The surface this binder covers is made of a serine-rich loop near the target's N-terminus, short stretches of strand, a helical patch and a second loop nearby. The target is a cyclophilin TM1367-like domain-containing protein from Candidatus Nitrosocosmicus sp. SS, and the binder is an 88-residue miniprotein.

Target sequence: MLLSGSNSSVSRISIELVINGVDILPAQLVRHLSPLTIRKIINSMPISGILHKFGDSFIYFQTDIKMGSEKSIGQFKKGDIAFSPQSSIFCIFLRDSITAQKFNLVGHMISSNLDILSSIKMGDQMTLRKSEIF

Starting binder: GLSEKEIEELMKDLSEVLKAYDKFEEKKIKKLDIKVKKKFSEEEFNAFKEIFKEVFEDAPYTRLIYKDGYAYIKAFSNKEDYEKFLSQ

A model of the two together, with the target as the first chain:
């Protein structure tokens, strides 16, 4: 159920990245960046997957979401969140990066401290979920 | 129904509305009044309207208007101004 709240807006959707059910990191999806992609992401939440690293550039996990290119770009900043139409992965960028394939930009991390994301280990799991306001 | 390409074009129009709405919310602007530049057929507007309803489901004091083939989005920062608008 989508709930209206003080930490969300029409275009900016507050979400949480939960690692192993324990560590909770705030992030924000921004609808006007990739409105079709974000619509599919929101409608699929909560989304979970096993975390992987792509060098030092980004961490990612596999989804079942199918979405084509939507204003895809090949240059990202630390903290950017993107979706790969080719691989159906969610990516969180750990540093400024140029990618071989273009991804749909969907949002960014709220926290400036991404150390926990850089230190993930084999088998760590992430869940994307909407922030709740009660 | 609309083709995939037609829906993609509608979403570009919606993206511009969302960008303006984001500024309206962030800057606490008193009133938002946007005209979508594309002239919509009734079919196009009905598709746009359904997506708009989904995206703006919980948006307070916000109205989508179709007039003479154009879509307008009007939003207000408070209930009094919205109700005054509705009474006109």
């Amino acid at each position: 159920m989508l709930l209206s709240g003080s930490n969300s807006s029409v275009s900016r959707i507050s979400i949480e990245l939960v690692i192993n059910g324990v560590d909770i990191l705030p992030a924000q999806l921004v609808r006007h960046l990739s409105p079709l992609t974000i619509r599919k992401i929101i409608n699929s939440m909560p989304i979970s997957g096993i975390l992987h690293k792509f060098g030092d550039s980004f961490i990612y996990f596999q989804t079942d979401i199918k979405m084509g290119s939507e204003k895809s770009i090949g240059q990202f900043k630390k903290g950017d969140i993107a979706f790969s139409p080719q691989s159906s992965i969610f990516c969180i960028f750990l540093r400024d990066s140029i990618t071989a394939q273009k991804f749909n930009l969907v949002g960014h991390m709220i926290s400036s401290n991404l150390d926990i994301l850089s230190s993930i280990k084999m088998g760590d799991q992430m869940t994307l979920r909407k922030s709740e306001i009660f | 129904g609309l083709s995939e390409k037609e829906i993609e074009e509608l979403m570009k129009d919606l993206s511009e509305v969302l960008k303006a709405y984001d500024k309206f919310e962030e800057k606490k602007i008193k009133k938002l009044d946007i005209k979508v530049k594309k002239k919509f057929s009734e079919e196009e507007f009905n598709a746009f309207k359904e997506i708009f309803k989904e995206v703006f489901e919980d948006a307070p004091y916000t109205r989508l208007i179709y007039k003479d083939g154009y879509a307008y989005i009007k939003a207000f920062s408070n209930k009094e101004d919205y109700e005054k608008f509705l009474s006109q």

The binder's first helix runs from the target's P35 and L36, past R31 and H32, to S9, V10, S11 and R12. Its second helix reaches target R39, R31 and V10. Every structure and binding change here is computed by a model, not measured. Each step alters the current lead, the best design so far, and is judged against it.

We begin with Y21F in the binder's first helix. Does binding to the target drop?

Prediction: No, it holds steady. Tyrosine and phenylalanine both rest against target V10, which suggests that the ring makes this contact and the hydroxyl is dispensable. Small shifts elsewhere, including a lost hydrogen bond from binder S15 to the target's H32 backbone, bring no net change. The starting design remains the lead.

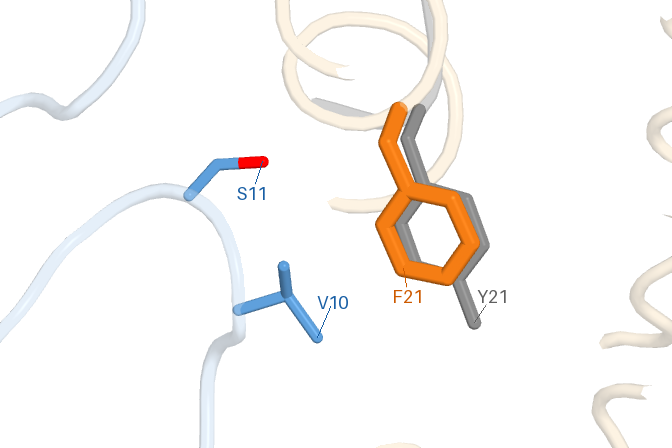
Y21F beside target V10 and S11, with the old side chain gray, the new one orange and target residues blue. Here and below, any dashes link polar atoms that lie close in one sampled model; the description keeps to bonds found in a majority of the models.

We need a binder at least as good as the current lead. Does D22Q with V55Q clear that bar?

Prediction: Yes, and surpasses it. On the first helix, Q22 keeps its contact with target S11 but gives up the aspartate's contact with H32 and salt bridge to R12. On the second, V55 only leans on target R31, whereas Q55 hydrogen-bonds to R31 and to the backbone of P35. Binder E25 also gains hydrogen bonds to target S11. The new polar contacts plausibly outweigh the lost bridge, though neither substitution can take sole credit. Both are carried forward.

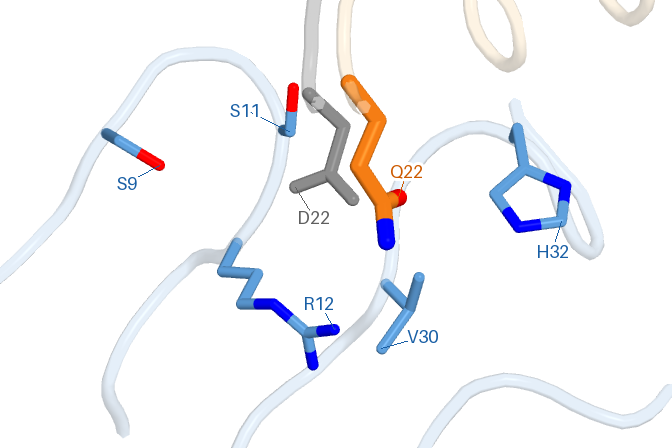
D22Q among target S9, S11, R12, V30 and H32.

Would you expect E25A and E26G, at the end of the first helix, to help this binder engage the target?

Prediction: No, they should hinder it severely. In the lead, E25 hydrogen-bonds to target S9 and S11 and to the backbone of V10 and S11, while E26 forms a salt bridge with target R12. Alanine and glycine can replace none of this, and glycine tends to loosen a helix. The model cannot place the variant reliably, and the pair is discarded.

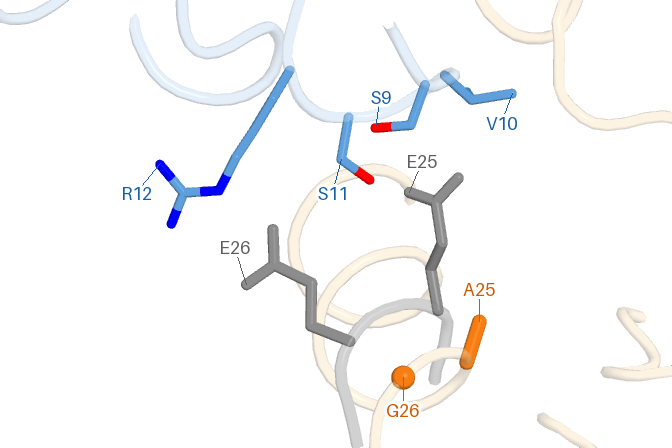
E25A and E26G, overlaid on the earlier design's pose, with target S9, V10, S11 and R12.

In your opinion, does E25M alone push affinity up or down?

Prediction: Down, a long way. Methionine has roughly glutamate's reach, but lacks the carboxylate that accepts hydrogen bonds from the target's serine loop. No dependable bound arrangement emerges, so length alone appears insufficient. E25 stays.

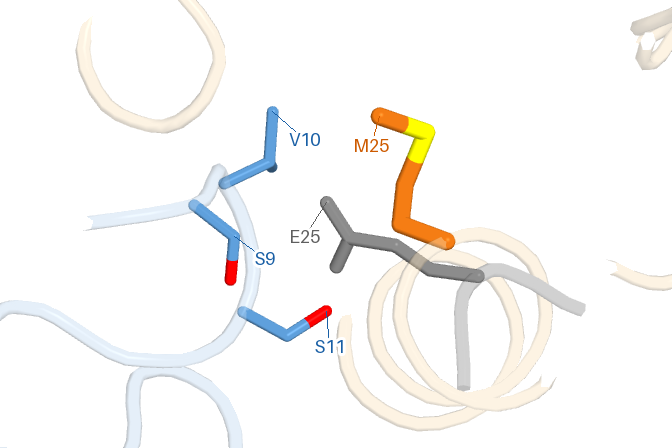
E25M, overlaid on the earlier design's pose, with target S9, V10 and S11.

Does the L18Y variant retain, exceed or fall short of the current lead's binding?

Prediction: It falls far short. Binder L18 sits in the middle of the first helix, nestled against target R31, H32 and P35. With tyrosine there, the model finds no convincing way to dock the binder. A long, rigid ring probably overfills a space that suits leucine, so L18 is kept.

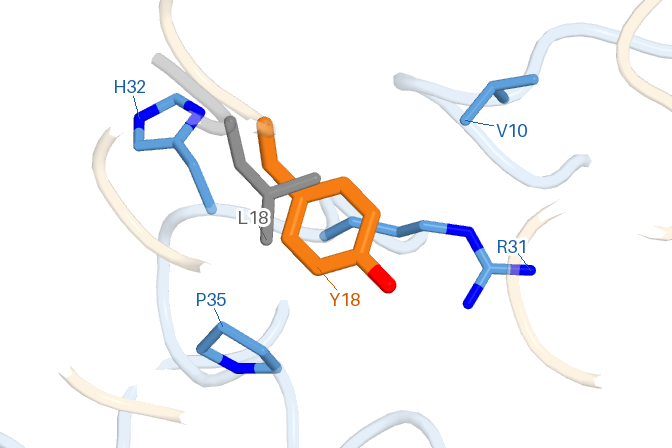
L18Y among target V10, R31, H32 and P35.

Now judge E25T. Does binding to the target drop?

Prediction: Yes, it drops sharply, and the binder's position becomes uncertain. Threonine can hydrogen-bond, but it is short and uncharged, and probably cannot span target S9, V10 and S11 as glutamate does. Polarity alone seems no better than length alone. The lead is unchanged.

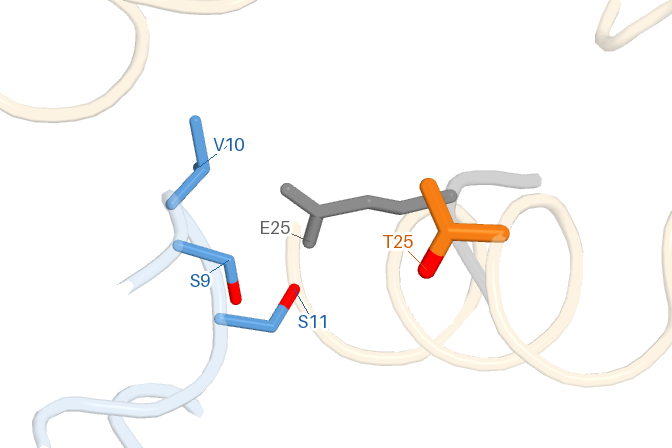
E25T beside target S9, V10 and S11.

Is the L14I variant at least as good as the current lead?

Prediction: Yes, it is better. L14, on the first helix, has no consistent contact with the target, whereas I14 presses against target P35. Branching closer to the backbone may put a nonpolar group where the proline ring can meet it. The gain comes even though binder Q55 loses its hold on target R31. L14I joins the lead.

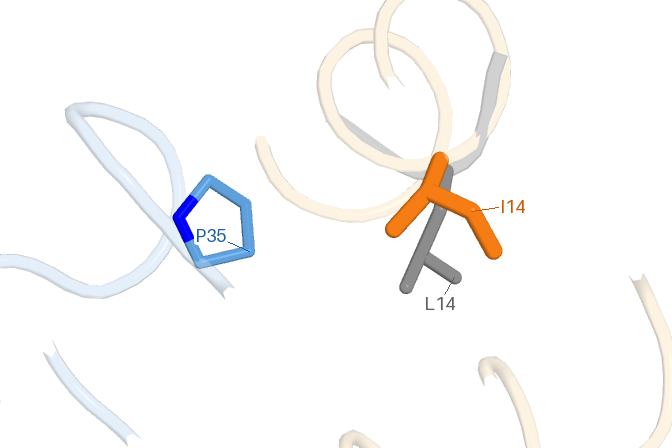
L14I beside target P35.

Would you expect E26T together with E57K to help the binder engage?

Prediction: No, engagement should suffer badly. In the lead, E26 pairs with target R12, and E57, in the loop after the second helix, pairs with target R39. Threonine removes one negative charge and lysine reverses the other, leaving no reliable model of the complex. Losing the acidic partners of these arginines is a likely cause, though we cannot divide the blame. Neither substitution is kept.

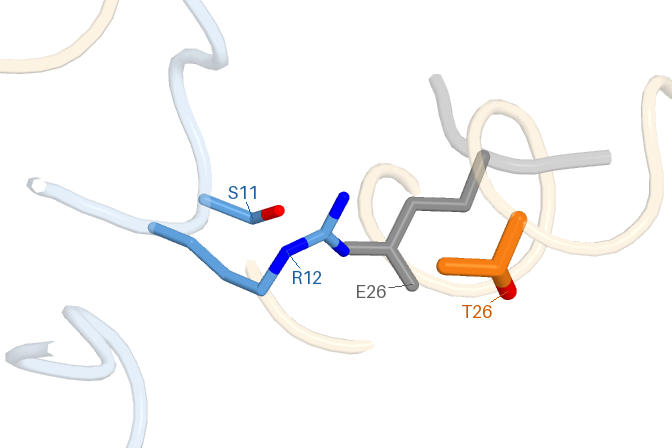
E26T beside target S11 and R12.

Which way do E25M and E54G together move affinity?

Prediction: Steeply down. E25 again loses its hydrogen bonds to the target's serine loop. E54, on the second helix, lies against target R39 and makes a backbone hydrogen bond to it, and glycine removes its side chain. The variant has no trustworthy docked structure. Since E25M is already very damaging alone in the earlier lead, this step says little about E54G. Both are set aside.

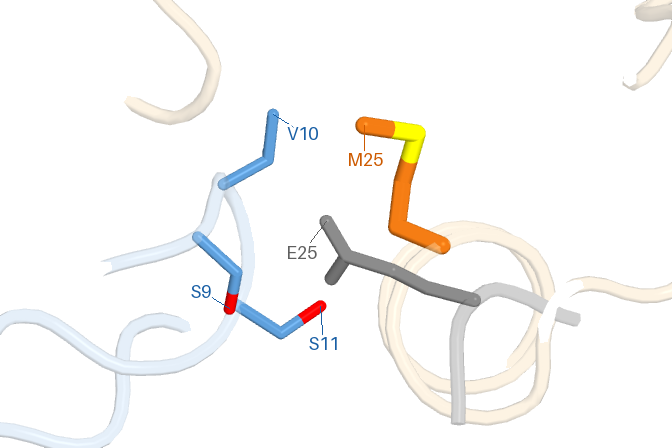
E25M, overlaid on the earlier design's pose, with target S9, V10 and S11.

Next comes M11A, early in the first helix. Does it retain, exceed or fall short of the lead's binding?

Prediction: It exceeds it. Methionine touches target P35 and L36, while alanine touches only L36. Yet binder S15 now meets P35, and binder Q55 recovers its hydrogen bond and packing with target R31. Trimming a bulky side chain may let its neighbours settle more snugly, and alanine also favors a helix. M11A is carried forward.

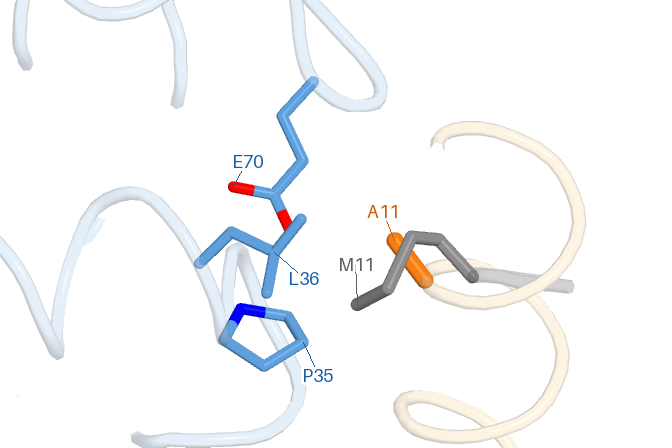
M11A near target P35, L36 and E70.

Consider Q22L with I29L. Does binding drop?

Prediction: No, it stays about level. L22 lies against target S11 as glutamine does and adds a backbone hydrogen bond to it, which requires no particular side chain. Position 29, in the loop after the first helix, has no lasting target contact with either residue. We keep the current lead.

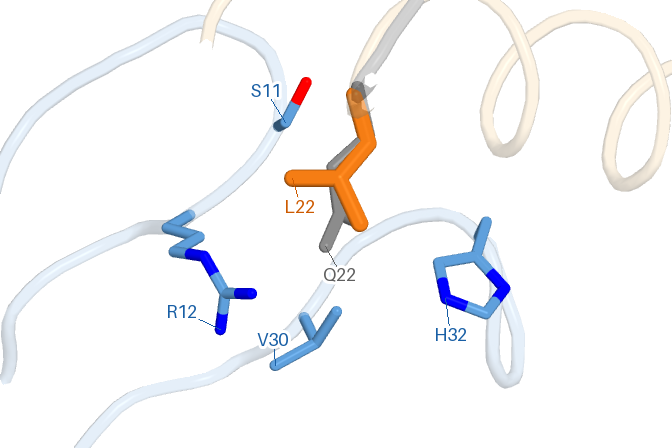
Q22L among target S11, R12, V30 and H32.

Suppose we make E25M in the lead that now carries L14I and M11A. Does it clear the bar set by that lead?

Prediction: No, it misses by a wide margin. The glutamate still hydrogen-bonds to target S9, V10 and S11, and with methionine the model again cannot settle on a placement. Improvements further along the helix apparently do not compensate for this anchor. E25 remains.

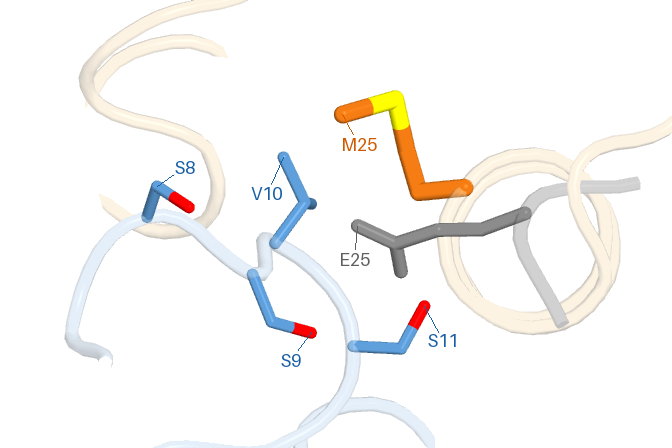
E25M, overlaid on the earlier design's pose, with target S8, S9, V10 and S11.

Would you expect Q22L by itself to help?

Prediction: No, engagement seems unaffected. Leucine again keeps the contact with target S11 and adds the backbone hydrogen bond. This isolates position 22 and suggests that glutamine's amide is not essential. With no clear gain, Q22 stays.

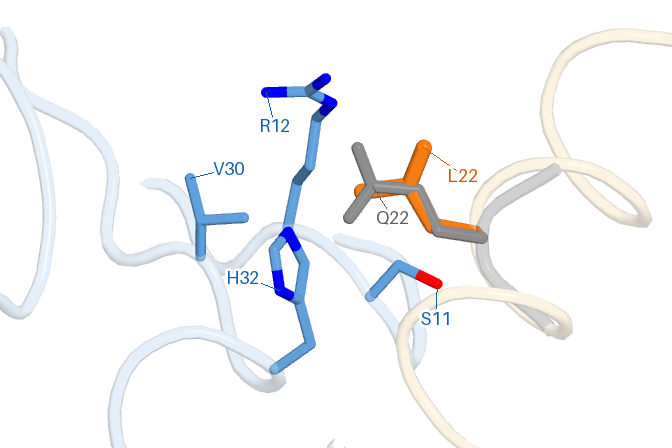
Q22L alone, with target S11, R12, V30 and H32.

What is your view of K19Y with Q22E: does affinity go up or down?

Prediction: Down, and by a lot. Y19 rests on target H32, as the lysine does. E22 keeps the S11 contact and adds a salt bridge to target R12 and a hydrogen bond to H32, while binder E26 stops packing against R12. The contacts look richer and do not readily explain the loss. E22 may compete with E26 for the arginine, but the tyrosine could also be responsible. Neither is adopted.

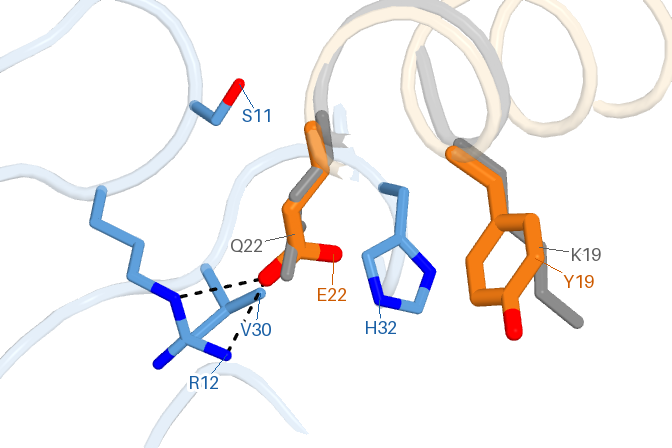
Q22E and K19Y with target S11, R12, V30 and H32.

Does A11E with Q22E retain, exceed or fall short of the current lead's binding?

Prediction: It falls far below it. E11 still touches target L36, but brings a negative charge close to target E70. E22 again bonds to target R12 and H32, and binder E26 again loses its packing on R12. Binder S15 slips off target P35, and the salt bridge to target R39 passes from binder E54 to E57. Repulsion from E70 may contribute. Q22E appears in both this poor variant and the previous one, which makes it suspect, but it is never tested alone. The lead stands.

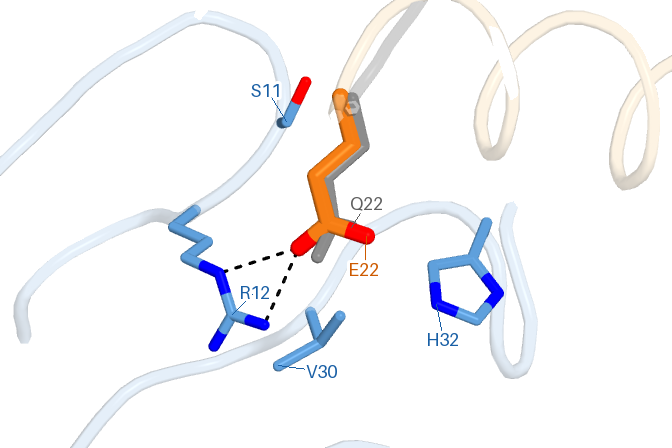
Q22E among target S11, R12, V30 and H32.

Judge S15D, in the first helix. Does binding to the target drop?

Prediction: Yes, it drops heavily. Binder S15 fits against target P35 and hydrogen-bonds to K71 and the backbone of H32. Aspartate might seem a natural partner for the lysine, but it is larger and cannot donate a hydrogen bond to a backbone carbonyl as serine can. That may be why no credible complex forms in the model. S15 is retained.

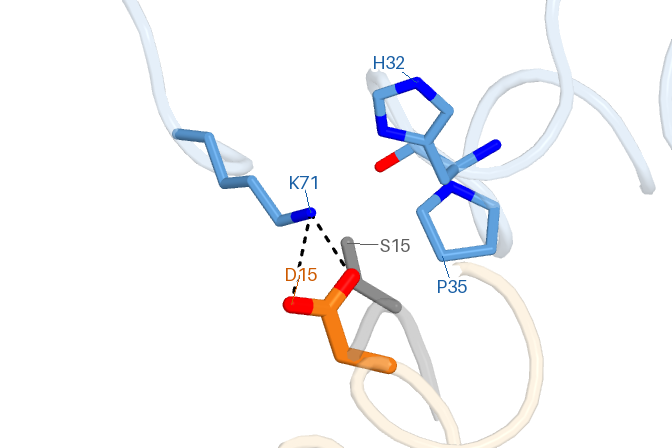
S15D among target H32, P35 and K71.

Does Q55Y with D58T give us a binder at least as good as the current lead?

Prediction: No, it falls far short, and its placement is unreliable. Q55 fits against target R31 and P35 and hydrogen-bonds to both, an arrangement that a bulky ring is unlikely to reproduce. D58, in the following loop, only grazes target S8 and V10. Position 55 is thus the likelier culprit, though the substitutions are not separated. Both are rejected.

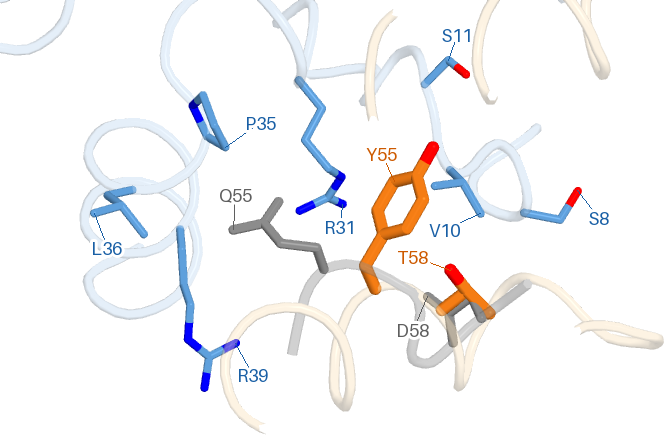
Q55Y and D58T, overlaid on the earlier design's pose, with target S8, V10, S11, R31, P35, L36 and R39.

The best design overall carries M11A, L14I, D22Q and V55Q. It is predicted to bind far better than the starting design, and its modelled interface is a confident one.

Final binder: GLSEKEIEELAKDISEVLKAYQKFEEKKIKKLDIKVKKKFSEEEFNAFKEIFKEQFEDAPYTRLIYKDGYAYIKAFSNKEDYEKFLSQ

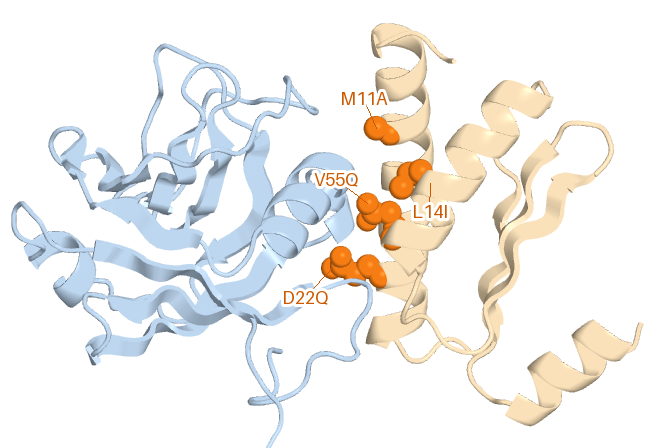
The final complex, with the target pale blue, the binder pale orange and the side chains that differ from the start as orange spheres.

So what does this target want from a binder? At its serine loop, the predictions favor glutamate at binder position 25, with both the reach and the carboxylate to bond to target S9, V10 and S11. Beside it, target V10 meets binder F56 and an aromatic ring at 21, either tyrosine or phenylalanine.

Around target R31, H32, P35 and L36, they favor a close fit from modest side chains on the binder: alanine at 11, isoleucine at 14, serine at 15 and leucine at 18. Glutamine at 55 adds hydrogen bonds there, and the favored design keeps acidic partners, binder E26 and E54, for target R12 and R39, although none of these positions is tested alone. Binder position 22 does equally well with neutral glutamine or leucine.

The predictions argue against replacing binder E25, putting tyrosine at 18 or putting aspartate at 15. Less certainly, because the evidence comes from paired substitutions, they discourage stripping the acids that face the target's arginines, placing tyrosine at 19 or 55, and adding glutamate at 22 or at 11, next to target E70.